The target was a HicA family toxin from a type II toxin-antitoxin system of a Planctomycetota bacterium. Its binding site combined a helical face, bearing both basic and nonpolar side chains, with neighboring strands and loops.

Target sequence: MSKGRGIPSLKLRSILKVLTAAGFIPLRTRGSHTFFHHPDCRRLTVSLHPSAEAGPPIVKKIIRDAGLTEAQFLELL

The starting binder was a nanobody, numbered here sequentially along its chain: QVQLQESGGGLVQAGGSLRLSCAASGTLDDVLAKGWYRQAPGKEREFVAAITPGRKIFYADSVKGRFTISRDNAKNTVYLQMNSLKPEDTAVYYCAVFQITDKSDGFYAYWGQGTQVTVSS

Modelled complex:
């Protein structure tokens, strides 16, 4: 097992804060989808109900879609 | 509720400068970002600049080095200093605030009504 922390379960609030710190600005929601843009023209969509918690597999997908390493994500948390 | 009021737009010659202000009224708790967007006639609204609570600042490539975003938290105001203006900067400029709500762990996007910036050659 690595000494570092694994990816935790997170609520949408925490995910929004990390993504915004990485430059992904949330623009709108449609249903469970939150749409982000980045100044470098990347787009990102996160599918998470407002009251739900994303488990590690979902969080890991979001990290990959944002182009972050897990270490970078955890440092912004 | 949050209401946003932009000011400082107008007509300016190419190479000139303008400073836009966006004053917010109401409660600004749990802000994710504050920013500026613009929309030229016949084009989609595009990102210009944003500032986050951690003081990270982001600019569109087209304005880097010419525009500066800043804020005055005591006045609940965000600014956009626009230097070396070009005719292609002509647009309606919108202030935006993205706020986390305590309800349903969501967020709200608040938009101002916009202020016209016209850069003549």
């Amino acid at each position: 097992m690595s000494k570092g922390r694994g990816i935790p379960s997170l609520k949408l609030r925490s995910i929004l804060k990390v993504l915004t710190a990485a430059g992904f600005i949330p623009l709108r929601t449609r249903g469970s989808h939150t749409f982000f843009h980045h100044p470098d023209c990347r787009r990102l969509t996160v599918s998470l109900h407002p009251s739900a918690e994303a488990g590690p597999p979902i969080v890991k997908k979001i990290i990959r879609d944002a182009g972050l390493t897990e270490a970078q994500f955890l440092e912004l948390l | 509720q949050v209401q946003l009021q932009e000011s400082g737009g107008g007509l300016v010659q190419a190479g000139g400068s303008l400073r836009l202000s966006c004053a917010a009224s109401g409660t600004l708790d749990d802000v994710l970002a504050k920013g500026w967007y613009r929309q030229a006639p016949g084009k989609e609204r595009e990102f210009v600049a944003a500032i986050t609570p951690g003081r990270k600042i982001f600019y569109a490539d087209s304005v880097k080095g010419r525009f500066t975003i800043s804020r005055d938290n005591a006045k609940n105001t965000v600014y956009l200093q626009m230097n070396s203006l070009k005719p292609e900067d002509t647009a309606v400029y919108y202030c935006a605030v993205f706020q986390i709500t305590d309800k349903s762990d969501g967020f709200y996007a608040y938009w101002g009504q916009g202020t016209q910036v016209t850069v003549s050659s």

All structures and outcomes below were computed, and none came from a binding measurement.

The first mutant was A33P+I100V. In the binder's CDR1, A33 only grazed target T20 and I25, while I100 in CDR3 lay against target R13 and K17. The pair was computed to be strongly unfavorable, and the model could not place the mutant reliably. Proline may have strained CDR1, or the shorter valine may have given up useful packing.

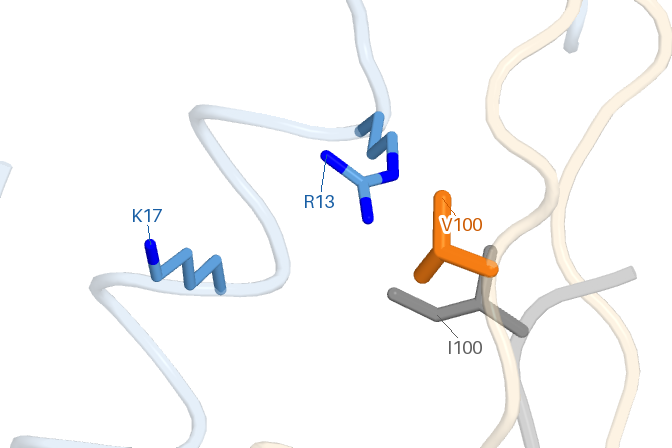
I100V beside target R13 and K17, with the old side chain gray, the new one orange and target residues blue. Only one of the repeated predictions is pictured each time, with dashes for its possible hydrogen bonds; a bond that most other predictions lack is treated as absent in the text.

In D30N+F107H, the CDR1 aspartate had formed a salt bridge with target R13, and the CDR3 phenylalanine had covered target L16, P26 through T29, and T34. This mutant was expected to be a weaker binder. Neither new residue kept a steady contact, and nearby Y108 moving onto target L16 and T29 apparently did not make up for the lost charge pair and packing.

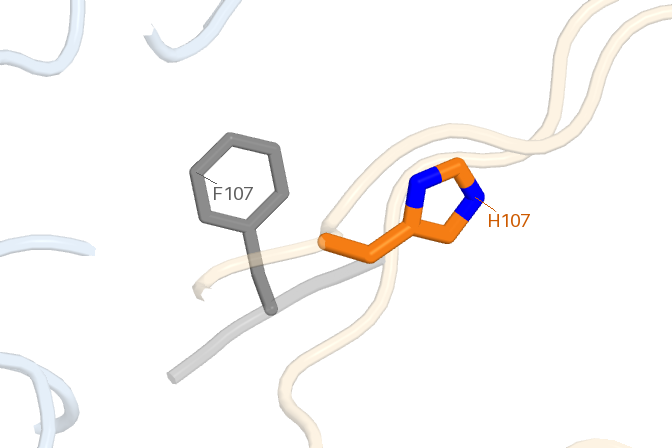
F107H, with the old binder laid onto the new pose and no target residue near enough to draw.

L32I+A50D altered a CDR1 leucine nestled among target L16, K17, T20 and P26, and a CDR2 alanine resting on target I25. A much weaker binder was expected, with no dependable pose. Isoleucine branches closer to the backbone and may have fitted poorly, while aspartate would have put a charge against a nonpolar side chain.

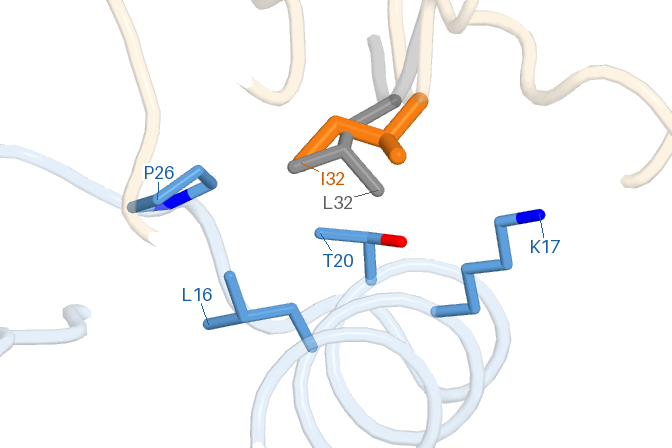
L32I with target L16, K17, T20 and P26.

T52V+F58L changed two CDR2 residues, of which T52 had touched target T20 and F58 had touched target A22, G23 and P39. The combination was computed to be favorable and became the working design. V52 stayed on T20, L58 kept G23 and P39, and binder P53 settled onto target T20 and A21. Trading a hydroxyl for a methyl plausibly suited this end of the helix, although neither substitution was tested alone.

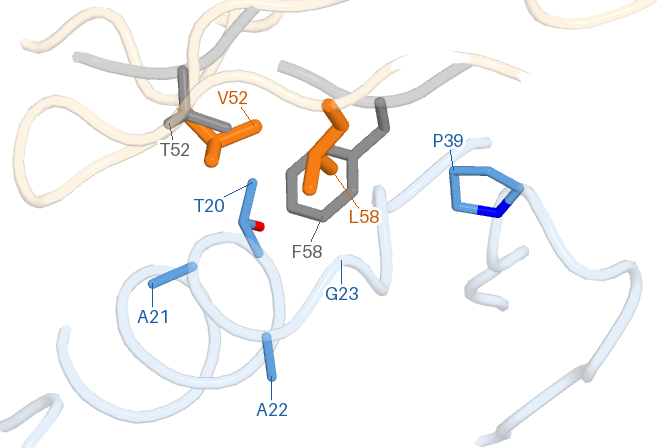
T52V and F58L with target T20 through G23 and P39.

Next came I100F+F107Y in CDR3, where I100 had packed against target R13 and K17, and F107 against target P26, L27, R28 and T34. Relative to the working design, this was computed to be strongly unfavorable. F100 reached target R13 and L16, and Y107 hydrogen-bonded to target T29, but binder P53 lost its packing and D102 its salt bridge to target R13. Two enlarged side chains may have been more than the loop could accommodate.

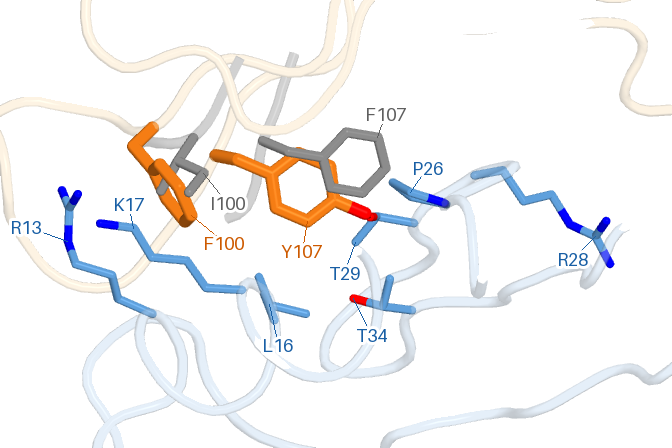
I100F and F107Y with target R13, L16, K17, P26, R28, T29 and T34.

V52Y+D105P replaced the valine on target T20 and a CDR3 aspartate that only skimmed target T29 and P50. The mutant was expected to bind far more weakly, and its placement was uncertain. Tyrosine may have been too bulky beside the helix, or proline may have distorted CDR3.

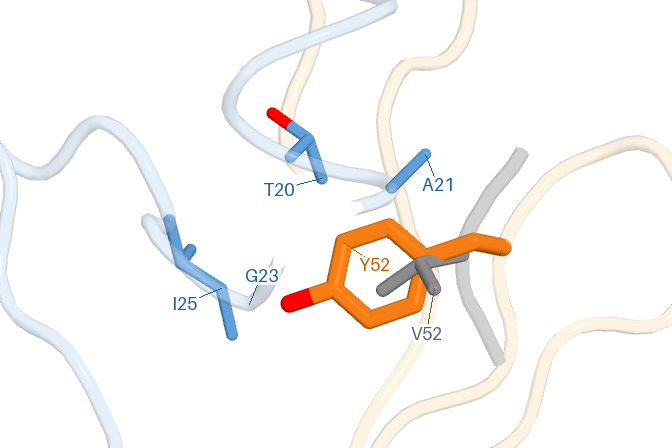
V52Y laid onto the earlier design's pose, near target T20, A21, G23 and I25.

K103W+G106V involved two peripheral CDR3 residues, both brushing target P50, with G106 also near target L12 and L16. Computed binding was essentially unchanged, so the working design stayed. Neither larger side chain found a steady partner, and gains elsewhere, such as binder D30 pairing with target K17, seemed to be offset by lost L32 packing.

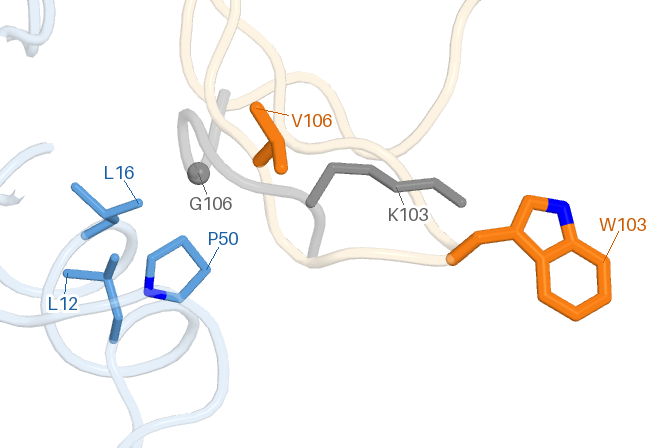
K103W and G106V with target L12, L16 and P50.

D102P+F107L exchanged the CDR3 aspartate paired with target R13 and the ring lying on target P26, L27, R28 and T34. The result was computed to be unfavorable. The pose shifted, P102 had no lasting contact, and L107 touched only target T29 and T34. Losing the salt bridge, along with binder P53's hold on the helix, was a likely cost.

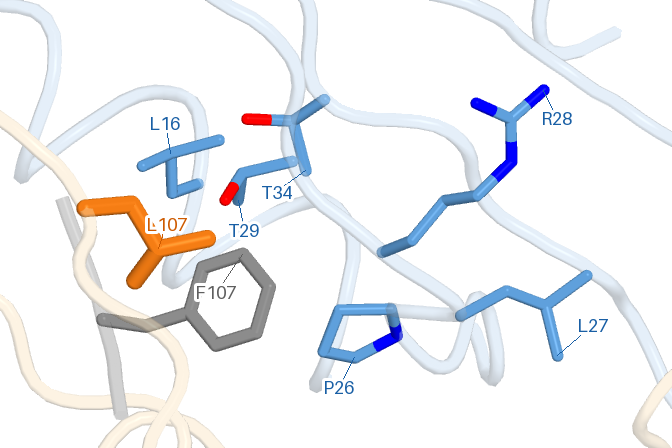
F107L with target L16, P26 through T29, and T34.

V52S+D105N returned to the valine on target T20 and the aspartate at the fringe of target T29 and P50. A far weaker binder was expected. In a shifted pose, S52 only grazed target I25, N105 made glancing contacts, and binder P53 left target T20 and A21. Serine was perhaps too small and polar to hold CDR2 there, though the charge removed at position 105 could also have mattered.

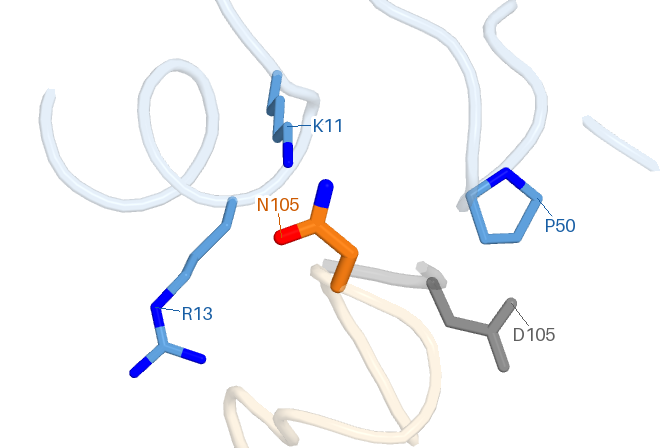
D105N near target K11, R13 and P50, with the old binder laid onto the new pose.

L32S+A33H altered adjacent CDR1 residues: L32 had sat among target L16, K17, T20 and P26, and A33 had just reached T20. Together they were computed to be highly unfavorable, and no reliable pose emerged. Serine would have removed most of leucine's nonpolar surface, and histidine may have crowded the helix.

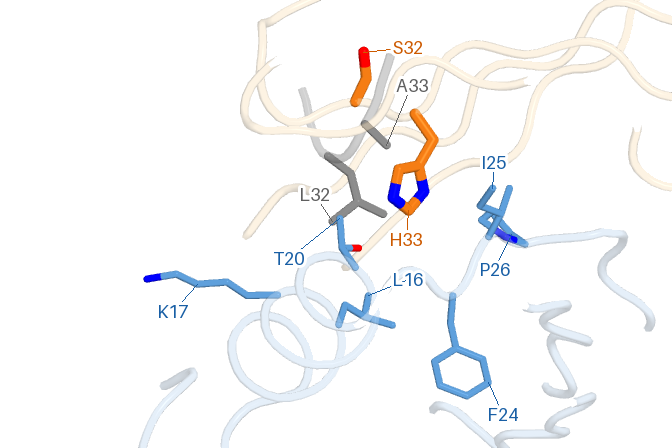
L32S and A33H with target L16, K17, T20 and F24 through P26.

In S104N+F107T, the CDR3 serine had scarcely met target P50, whereas F107 had packed on target P26, L27, R28 and T34. The mutant was expected to bind about as well as the working design and was not kept. The pose moved, N104 grazed target G31, and T107 touched target T29 and hydrogen-bonded to T34. Evidently a ring at position 107 was not essential.

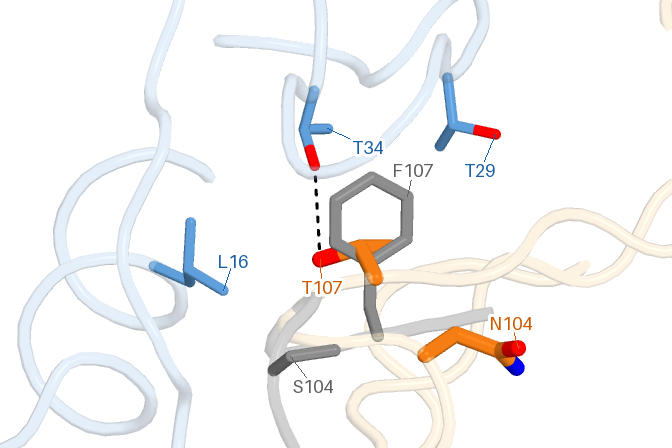
S104N and F107T near target L16, T29 and T34, with the old binder laid onto the new pose.

L58Y+D105E replaced the leucine on target G23 and P39 and lengthened the aspartate near target T29 and P50. This mutant was expected to be a stronger binder and became the working design. Y58 packed on target A22, G23 and P39 and hydrogen-bonded to the backbone of A21, A22 and G23, while E105 remained peripheral. Tyrosine was the likelier contributor, since the end of a helix offers free carbonyls to a hydroxyl.

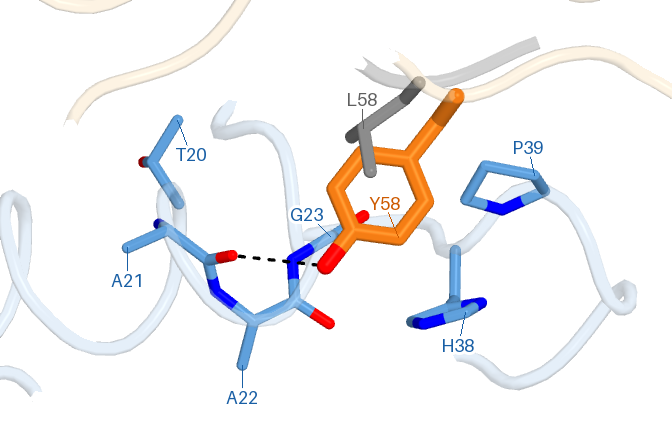
L58Y with target T20 through G23, H38 and P39.

I100F+F107P changed the isoleucine on target R13 and K17 and the phenylalanine along target P26 through T29. The pair was computed to be favorable and was carried forward. F100 packed on target R13 and L16, P107 also met L16, and framework Y37 gained a hydrogen bond to the backbone of target P26. Since I100F had fared badly alongside F107Y, a compact proline may have left room for the new ring, although the working design had also changed in between.

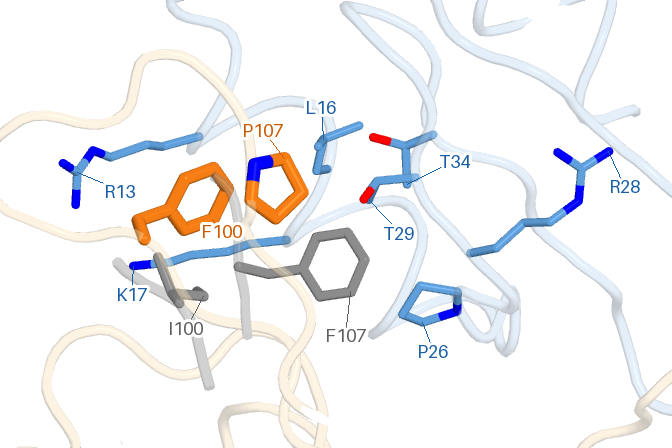
I100F and F107P with target R13, L16, K17, P26, R28, T29 and T34.

A33V+A109L enlarged two alanines, one in CDR1 on target P26 and one in CDR3 just reaching target T29. A stronger binder was expected, and this became the working design. V33 spanned target T20 and P26, and L109 lay along target P26, L27 and R28. Leucine thus covered strand surface vacated by F107, and both substitutions probably improved nonpolar packing.

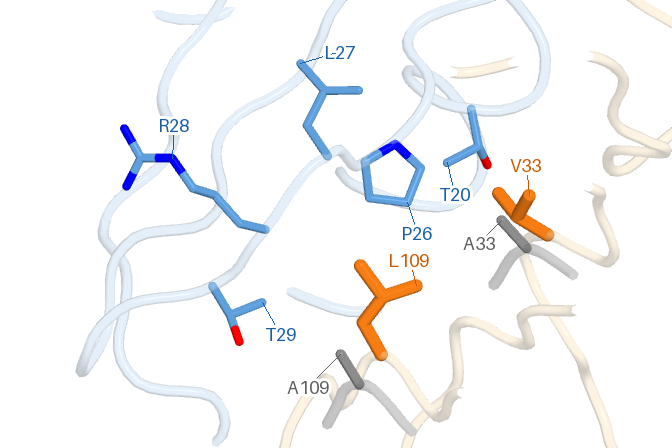
A33V and A109L with target T20 and P26 through T29.

Q99D+K103E made two CDR3 positions acidic, neither of which had held a steady target contact. The change was computed to be unfavorable. D99 found no partner, while E103 formed salt bridges with target K11 and R13. However, binder D30 lost its bridge to R13 and L32 left target L16 and K17, so the new pairing may have come at CDR1's expense.

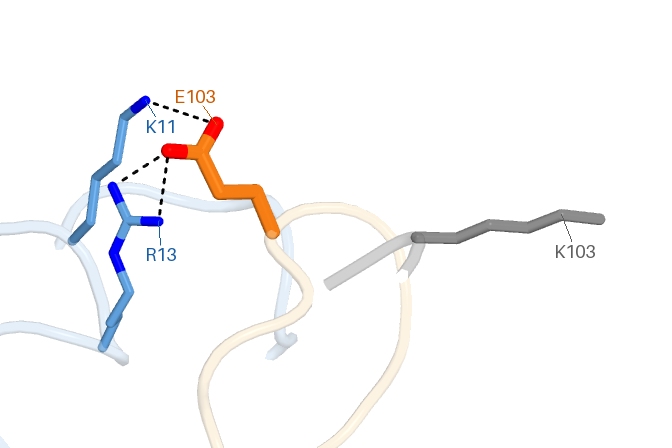
K103E near target K11 and R13, with the old binder laid onto the new pose.

D30E+P53Q replaced the aspartate paired with target R13 and the CDR2 proline on target K17, T20 and A21. This mutant was expected to be a weaker binder. E30 bridged to both R13 and K17, and Q53 hydrogen-bonded to T20 and the K17 backbone, but binder L32, V52 and Y58 each lost some packing. The added polar contacts apparently did not repay the looser fit.

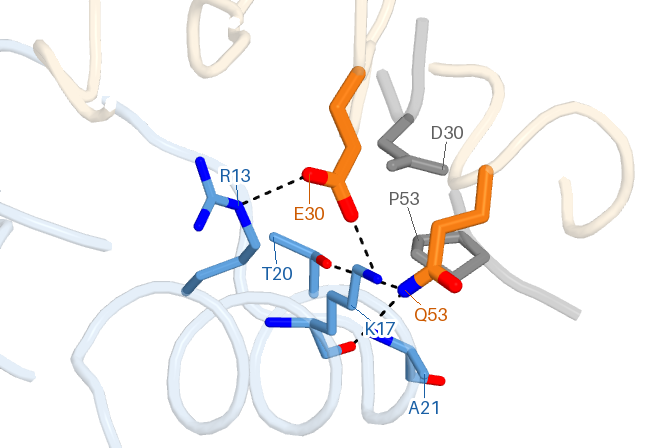
D30E and P53Q with target R13, K17, T20 and A21.

The best design overall therefore carried A33V+T52V+F58Y+I100F+D105E+F107P+A109L. It had a confidently modelled interface and was expected to be a much stronger binder than the starting nanobody.

Final sequence: QVQLQESGGGLVQAGGSLRLSCAASGTLDDVLVKGWYRQAPGKEREFVAAIVPGRKIYYADSVKGRFTISRDNAKNTVYLQMNSLKPEDTAVYYCAVFQFTDKSEGPYLYWGQGTQVTVSS

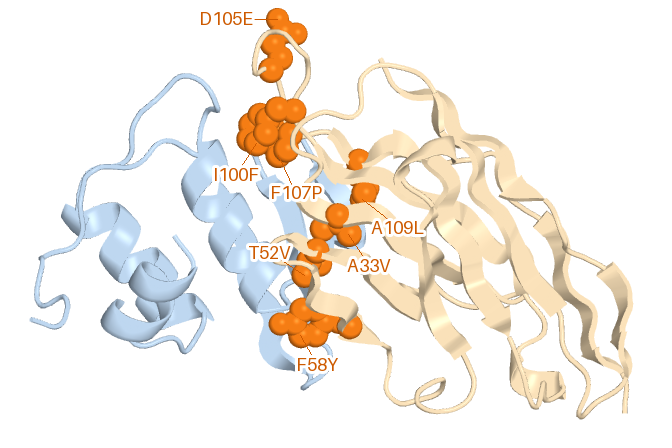
The final complex, with the target pale blue, the binder pale orange and side chains that differ from the start as orange spheres.

Because substitutions came in pairs, the lesson for any single position remained an inference. On the target helix from L12 to A21, the predictions favored close nonpolar packing from binder L32, V33, V52, P53 and F100, with a compact P107 alongside and D30 paired with target R13. At the helix end they favored Y58, offering a ring for packing and a hydroxyl for the backbone. Along the target strand from I25 to R28, they favored hydrophobic cover from binder Y37, F47, F98 and L109.

The predictions disfavored mutants that replaced binder L32, put proline or histidine at 33, placed a charge at 50, put tyrosine or serine at 52, or combined large rings at 100 and 107. Extra salt bridges and hydrogen bonds brought no predicted benefit when they came with a loss of packing on the helix.